User: How does an antibody grip a site where exposed hydrophobic side chains lie among charges of both signs? The target is an ASCH domain-containing protein from Actinomycetes, and the binder is an Fv, numbered sequentially along each chain.

Target: MKALTIRQPWADAIAHQTKRLENRTWKTNYRGLVLIHAAAAPDRTAIVYGPRPDTRSAVIATARISDCHYSDDGRCCGPWGDENVYHWTLTDVSTLPEPVPCKGRLGLWTPAADIVTAVLEQEREAVR

Starting Fv: VH: EVQLQQSGAELVRPGASVKLSCTASGFTITSYEIHWVKQRPEQGLEWIGRISLKEGDIRYAPKFQDKATITADTSSNTAYLQLSSLTSEDTAVYYCTRKLALNISALPYWGQGTTLTVSS VL: DIQMTQTTSSLSASLGDRVTISCRASQDIDNNLNWYQQKPDGTVKLLIYYTFILESGVPSRFSGSGSGTDYSLTISNLEQEDIATYFCQQNYGTHLTFGGGTKLEIK

Predicted complex (target, then binder):
Amino acid sequence: MKALTIRQPWADAIAHQTKRLENRTWKTNYRGLVLIHAAAAPDRTAIVYGPRPDTRSAVIATARISDCHYSDDGRCCGPWGDENVYHWTLTDVSTLPEPVPCKGRLGLWTPAADIVTAVLEQEREAVR
Amino acid sequence: EVQLQQSGAELVRPGASVKLSCTASGFTITSYEIHWVKQRPEQGLEWIGRISLKEGDIRYAPKFQDKATITADTSSNTAYLQLSSLTSEDTAVYYCTRKLALNISALPYWGQGTTLTVSS
Amino acid sequence: DIQMTQTTSSLSASLGDRVTISCRASQDIDNNLNWYQQKPDGTVKLLIYYTFILESGVPSRFSGSGSGTDYSLTISNLEQEDIATYFCQQNYGTHLTFGGGTKLEIK
Repeated sequence: MKALTIRQPWADAIAHQTKRLENRTWKTNYRGLVLIHAAAAPDRTAIVYGPRPDTRSAVIATARISDCHYSDDGRCCGPWGDENVYHWTLTDVSTLPEPVPCKGRLGLWTPAADIVTAVLEQEREAVR
Repeated sequence: EVQLQQSGAELVRPGASVKLSCTASGFTITSYEIHWVKQRPEQGLEWIGRISLKEGDIRYAPKFQDKATITADTSSNTAYLQLSSLTSEDTAVYYCTRKLALNISALPYWGQGTTLTVSS
Repeated sequence: DIQMTQTTSSLSASLGDRVTISCRASQDIDNNLNWYQQKPDGTVKLLIYYTFILESGVPSRFSGSGSGTDYSLTISNLEQEDIATYFCQQNYGTHLTFGGGTKLEIK
């Protein structure tokens, strides 16, 4: 299991809105469950309308990295894609009822066992 | 309460086909995929495959690709496992299962099992 | 597909013992490893998911550990109701696979 640290408001766009990709200058072969971690520092150049709790330094959602591809024009994944970068597509986004506080790291990082447990125990309580 | 109710025991002849059912309650099969698992007498568990109506796909273990057909009926909230060209190797208990959560693919929910006997 | 191997097919132990059951994957499965108990009546129960997380209602004498390709289930203070067959199962790949099982008996 990996985690990915994302600056606000982009982390909220995934957890609370329709953003289903991450724009990165590097590719990944990782496929599977990823913890969406909101960074301590925001992207101060970004404007995102709609629901924005602005949680920082915490895991706020889970998702699954389903694909990684290079996009020249940025249009292949809807309105959230940048041009001339890799698009990491996200599926099965599930927002945590309670953010799990922790420090972020660069890249795809391995979360500590207590963080994993706190996150997955919230996921298991969601019976439909 | 999440529950999976399976059809009753089947006694069939070699070369026939059979269709086993698994009716879900406490959830909808449009939201959670249904898995099928085989267990021959005195042997281990084998994953057959699963149907995901949410993802719109069906997956099979290679061993069962030409043996099993998994289908579902959303109006009855029921999944089906059809087994074709039956042989004595198909004599087993067949379970349907559901995963723990959307992003947790452990299998806490099991049906009671259906015993299939293939005998001449 | 990812093959799961439980090299010990049968194990005997005494009441009160600590028992360890091993499971090996044919590749790194990134802790995507679950443990199941099957009672003699055929009832299957999830014990542990994601290597070490205890399922609700499972006694704390059960624990799991491991990483990469090597995983273990530990039962401390063995009790009579622990007579069962134990299976590991991976969910890293798109096709789930089970280990061959380890039958636990009380001597």

Reply: It has to cover the greasy patches without stranding polar groups. Every structure and outcome here is a computed prediction, with no experimental measurement behind it. Initially, CDR-H3 and CDR-L2 meet the target's helical stretch from Ala113 to Arg124, while other contacts reach its Met1, Leu33, Thr62 and Asp92. The best design so far serves as the template.

User: What happens with VH p.Arg98Phe and VL p.Ile53Thr together?

Reply: The modelled interface deteriorates sharply. In CDR-L2, Ile53 rests against target Thr117 and Leu120, whereas the smaller, polar threonine only grazes Leu120. Neither residue at VH 98 holds a target contact. The Fv shifts, and CDR-H3 loses packing against target Glu123 and Arg124. Either change could be responsible, and neither is kept.

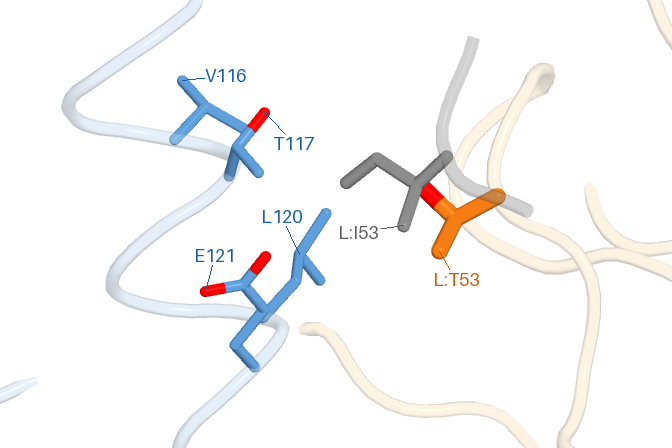
VL p.Ile53Thr near target Thr117 and Leu120, with the old side chain gray, the new one orange and target residues blue. Dashes in these pictures mark polar contacts in a single prediction; the text goes by what most predictions agree on, which may be fewer bonds.

User: What about VH p.Tyr109Met?

Reply: The modelled interface is essentially unchanged. Neither side chain at this CDR-H3 position engages the target steadily. VH Asn103 gains a hydrogen bond to target Arg64, but the template stays.

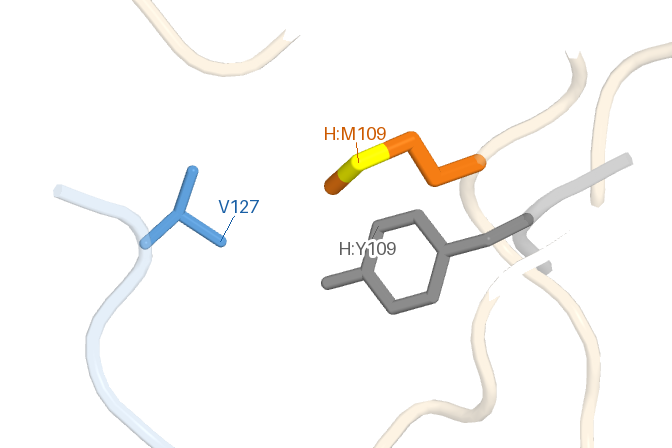
VH p.Tyr109Met with target Val127.

User: And VL p.Tyr49Gly?

Reply: This is computed to be unfavorable. The framework tyrosine brushes target Leu120, Glu121 and Arg124, and glycine loses these contacts. The Fv moves and CDR-H3 packs differently, suggesting that the ring helps seat the binder against the helix. Tyrosine stays.

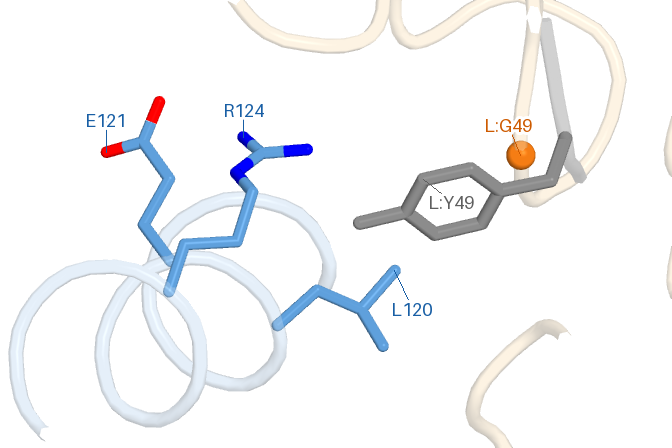
VL p.Tyr49Gly with target Leu120, Glu121 and Arg124.

User: How does VH p.Ser105Asp fare with VL p.Leu96Trp?

Reply: The modelled interface improves, and both changes enter the template. In CDR-H3, Ser105 has no steady partner, but aspartate forms a salt bridge with target Arg64. VH Asn103 also gains a hydrogen bond to that arginine. VL 96 in CDR-L3 makes no lasting target contact as either residue. Charge pairing is a plausible explanation, although a contribution from tryptophan cannot be excluded.

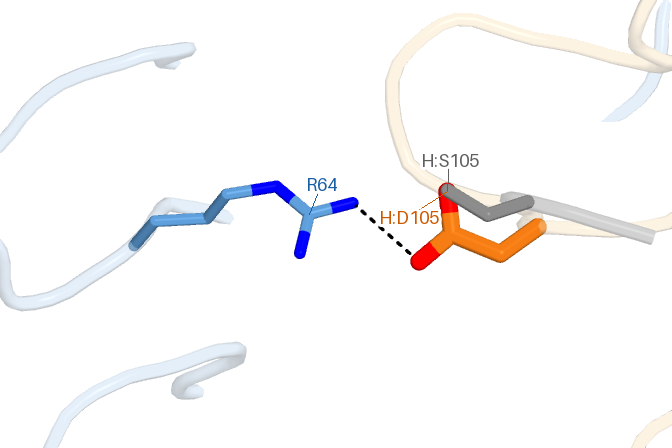
VH p.Ser105Asp with target Arg64.

User: What does VH p.Glu55Asn do?

Reply: The change is computed to be favorable and is carried forward. Glu55 in CDR-H2 puts a negative charge near target Asp92, while neutral asparagine just touches that residue. The benefit probably comes from relieving repulsion.

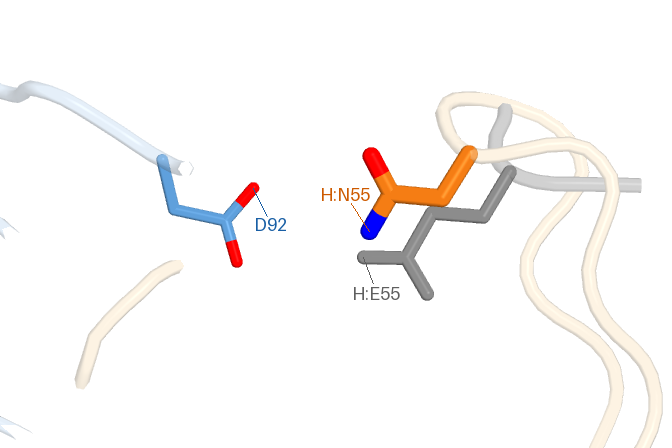
VH p.Glu55Asn with target Asp92.

User: What comes of VH p.Ile104Met plus VL p.Tyr50Phe?

Reply: The pair is computed to be strongly unfavorable and is dropped. In CDR-H3, methionine covers target Leu120, Glu123 and Arg124 as isoleucine does. In CDR-L2, phenylalanine keeps the packing on target Met1, Val116 and Leu120, but lacks the hydroxyl that bonds to the Met1 backbone. CDR-H3 also loses backbone hydrogen bonds to target Arg64 and Glu123. Methionine's different shape may disturb the loop, but the two effects cannot be separated.

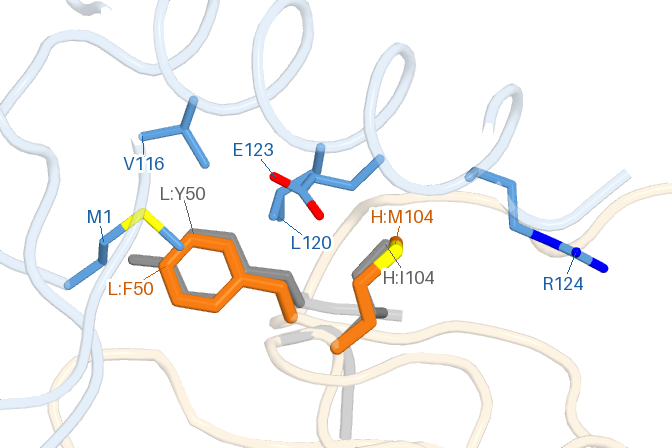
VH p.Ile104Met and VL p.Tyr50Phe with target Met1, Val116, Leu120, Glu123 and Arg124.

User: And VL p.Asp30His with VL p.Tyr49Phe?

Reply: Here the modelled interface deteriorates, so the template stands. Asp30 in CDR-L1 hydrogen-bonds to the backbone of target Met1. Histidine bonds there through its own backbone and leans on target Tyr30. Phe49 retains tyrosine's contact with target Leu120 and adds Arg124. These contacts do not readily explain the decline.

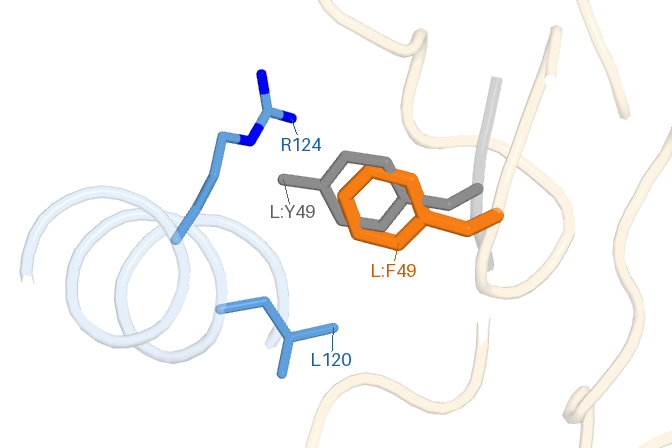
VL p.Tyr49Phe with target Leu120 and Arg124.

User: How about VH p.Asn103Leu?

Reply: A large deterioration of the modelled interface rules it out. In CDR-H3, Asn103 hydrogen-bonds to target Thr62, Arg64 and the Asp92 backbone, while its own backbone bonds to target Glu123. Leucine still fits against target Leu33, Thr62 and Glu123, but all those bonds disappear. Since the side chains are similar in size, the amide's ability to donate and accept hydrogen bonds appears to be what matters.

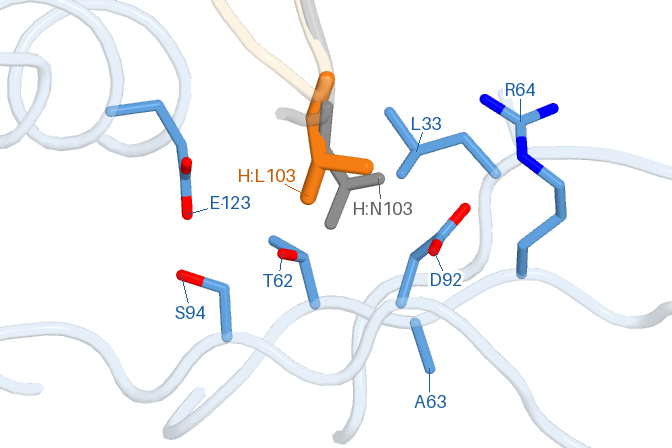
VH p.Asn103Leu with target Leu33, Thr62, Arg64, Asp92 and Glu123.

User: What follows from VL p.Asp30Glu and VL p.Tyr49Ile?

Reply: The combination is computed to be unfavorable and is not retained. Glutamate preserves the charge but loses the bond to the target's Met1 backbone, only skimming Met1, Lys2 and Tyr30. Isoleucine trades the ring's packing on target Leu120 for glancing contact with Leu120 and Arg124. CDR-H3 also loosens from target Glu123. Side-chain length or shape could matter at either position.

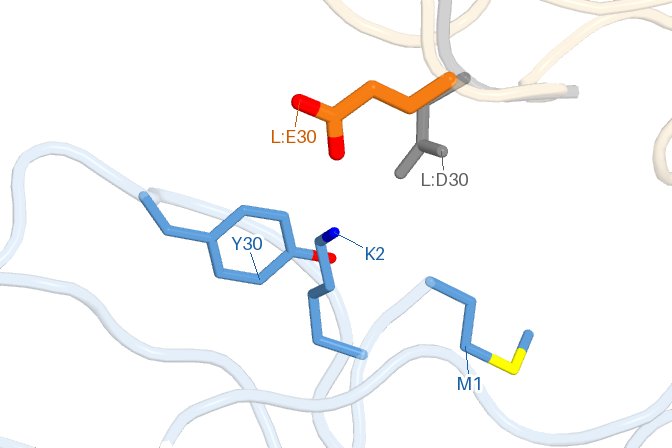
VL p.Asp30Glu with target Met1, Lys2 and Tyr30.

User: What about VH p.Leu100Phe with VH p.Leu102Pro?

Reply: With these CDR-H3 changes, the modelled interface deteriorates, and both leucines stay. Phenylalanine lies against target Arg124 as Leu100 does. Proline keeps the backbone bond to target Arg64 but gives up Leu102's packing on Asp92. The neighboring VH Ala101 and Asn103 lose hold of target Glu123, so added bulk or a constrained backbone may be reshaping the loop.

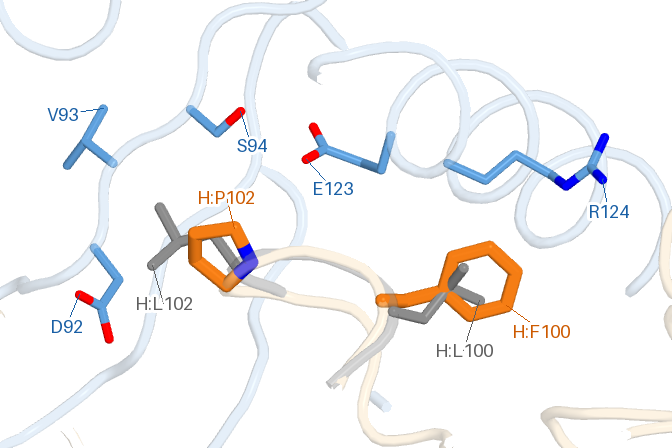
VH p.Leu100Phe and VH p.Leu102Pro with target Asp92, Glu123 and Arg124.

User: And VH p.Ile58Thr?

Reply: It is computed to be neutral, leaving the template as it is. This CDR-H2 position has no steady target contact with either side chain, which probably explains the tolerance.

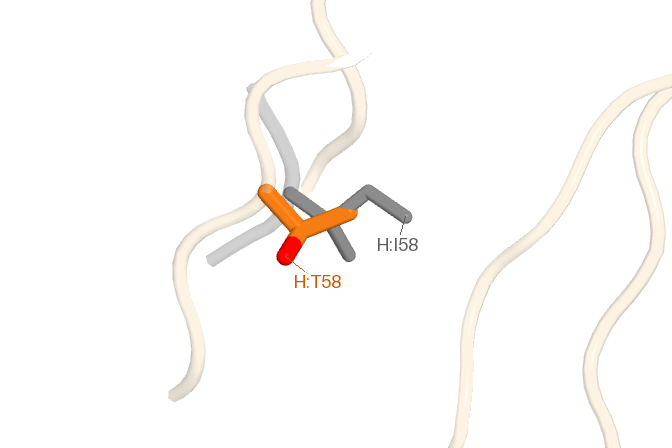
VH p.Ile58Thr, with no target residue close enough to be drawn.

User: What does VL p.Glu55Asp do?

Reply: The modelled interface holds about level. Both acids form a salt bridge from CDR-L2 to target Arg124, whose flexible side chain can presumably accommodate either length. The template keeps glutamate.

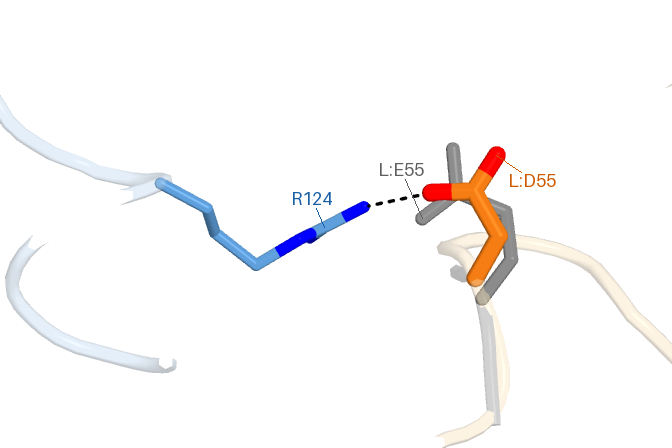
VL p.Glu55Asp with target Arg124.

User: How does VL p.Asn32Asp fare?

Reply: The modelled interface improves, and this design becomes the template. Asn32 in CDR-L1 has no stable contact, whereas aspartate packs against target Met1 and hydrogen-bonds to its backbone, probably because a carboxylate is the stronger acceptor. VL Tyr50 gives up its own bond to Met1, and VL Asp30 adds one between backbones. Farther away, VH Lys54 gains a salt bridge with target Asp92, though VH Glu33 also nears that acid.

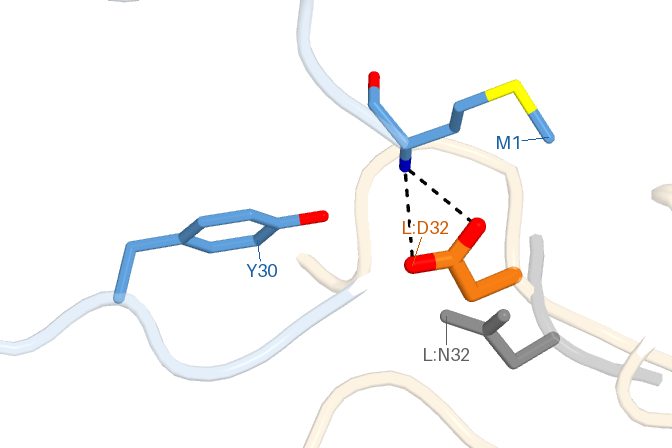
VL p.Asn32Asp with target Met1 and Tyr30.

User: And VL p.Asp32Ala?

Reply: That is computed to be unfavorable, so aspartate stays. Alanine loses both the packing and the hydrogen bond at target Met1, and the bridge from VH Lys54 to target Asp92 goes too. VL Tyr50 regains its Met1 bond, apparently without compensating. Since neither asparagine nor alanine engages Met1, the carboxylate seems important.

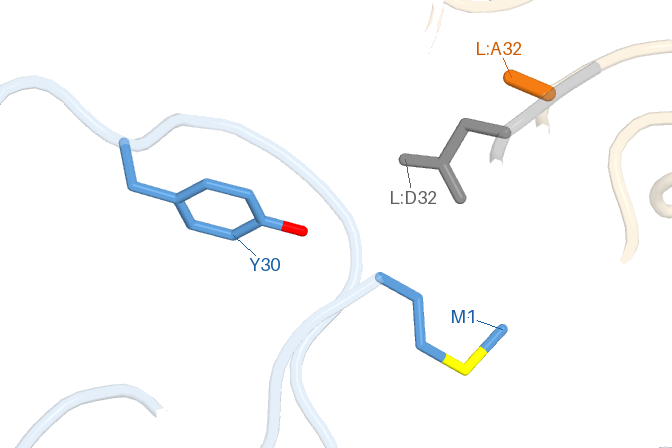
VL p.Asp32Ala with target Met1 and Tyr30.

User: Which design is best overall?

Reply: The one carrying VH p.Glu55Asn, VH p.Ser105Asp, VL p.Asn32Asp and VL p.Leu96Trp. Its modelled interface is greatly improved over the start and is predicted with confidence.

Its sequences: VH: EVQLQQSGAELVRPGASVKLSCTASGFTITSYEIHWVKQRPEQGLEWIGRISLKNGDIRYAPKFQDKATITADTSSNTAYLQLSSLTSEDTAVYYCTRKLALNIDALPYWGQGTTLTVSS VL: DIQMTQTTSSLSASLGDRVTISCRASQDIDNDLNWYQQKPDGTVKLLIYYTFILESGVPSRFSGSGSGTDYSLTISNLEQEDIATYFCQQNYGTHWTFGGGTKLEIK

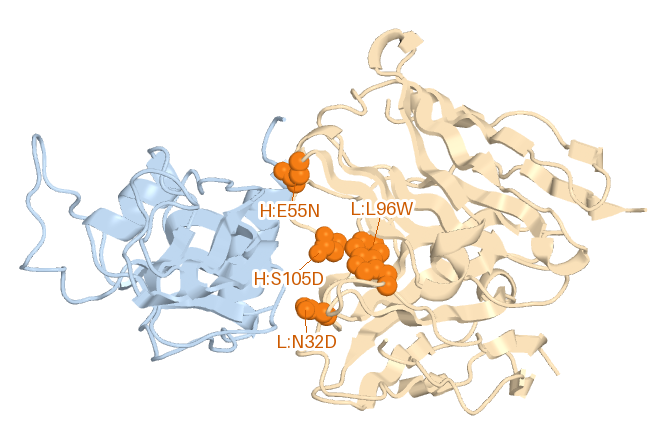
The whole final complex, with the target pale blue, the binder pale orange and side chains that differ from the start as orange spheres.

User: What does this target want from a binder?

Reply: The predictions favor well-placed polar groups around a hydrophobic patch. The clearest preferences are an amide at VH 103 for target Thr62, Arg64 and the Asp92 backbone, aspartate at VL 32 for target Met1, and neutral asparagine at VH 55 beside target Asp92. Either acid at VL 55 suits target Arg124, and the Tyr49 ring of VL appears to steady the fit at target Leu120.

On evidence from paired changes only, they also favor VH Asp105 opposite target Arg64, VL Asp30 at Met1, VH Leu100 and Leu102 in CDR-H3, and VH Ile104, VL Tyr50 and VL Ile53 over the target helix. They weigh against glutamate at VH 55, leucine in place of the VH 103 amide, and stripping back the side chains at VL 32 or 49.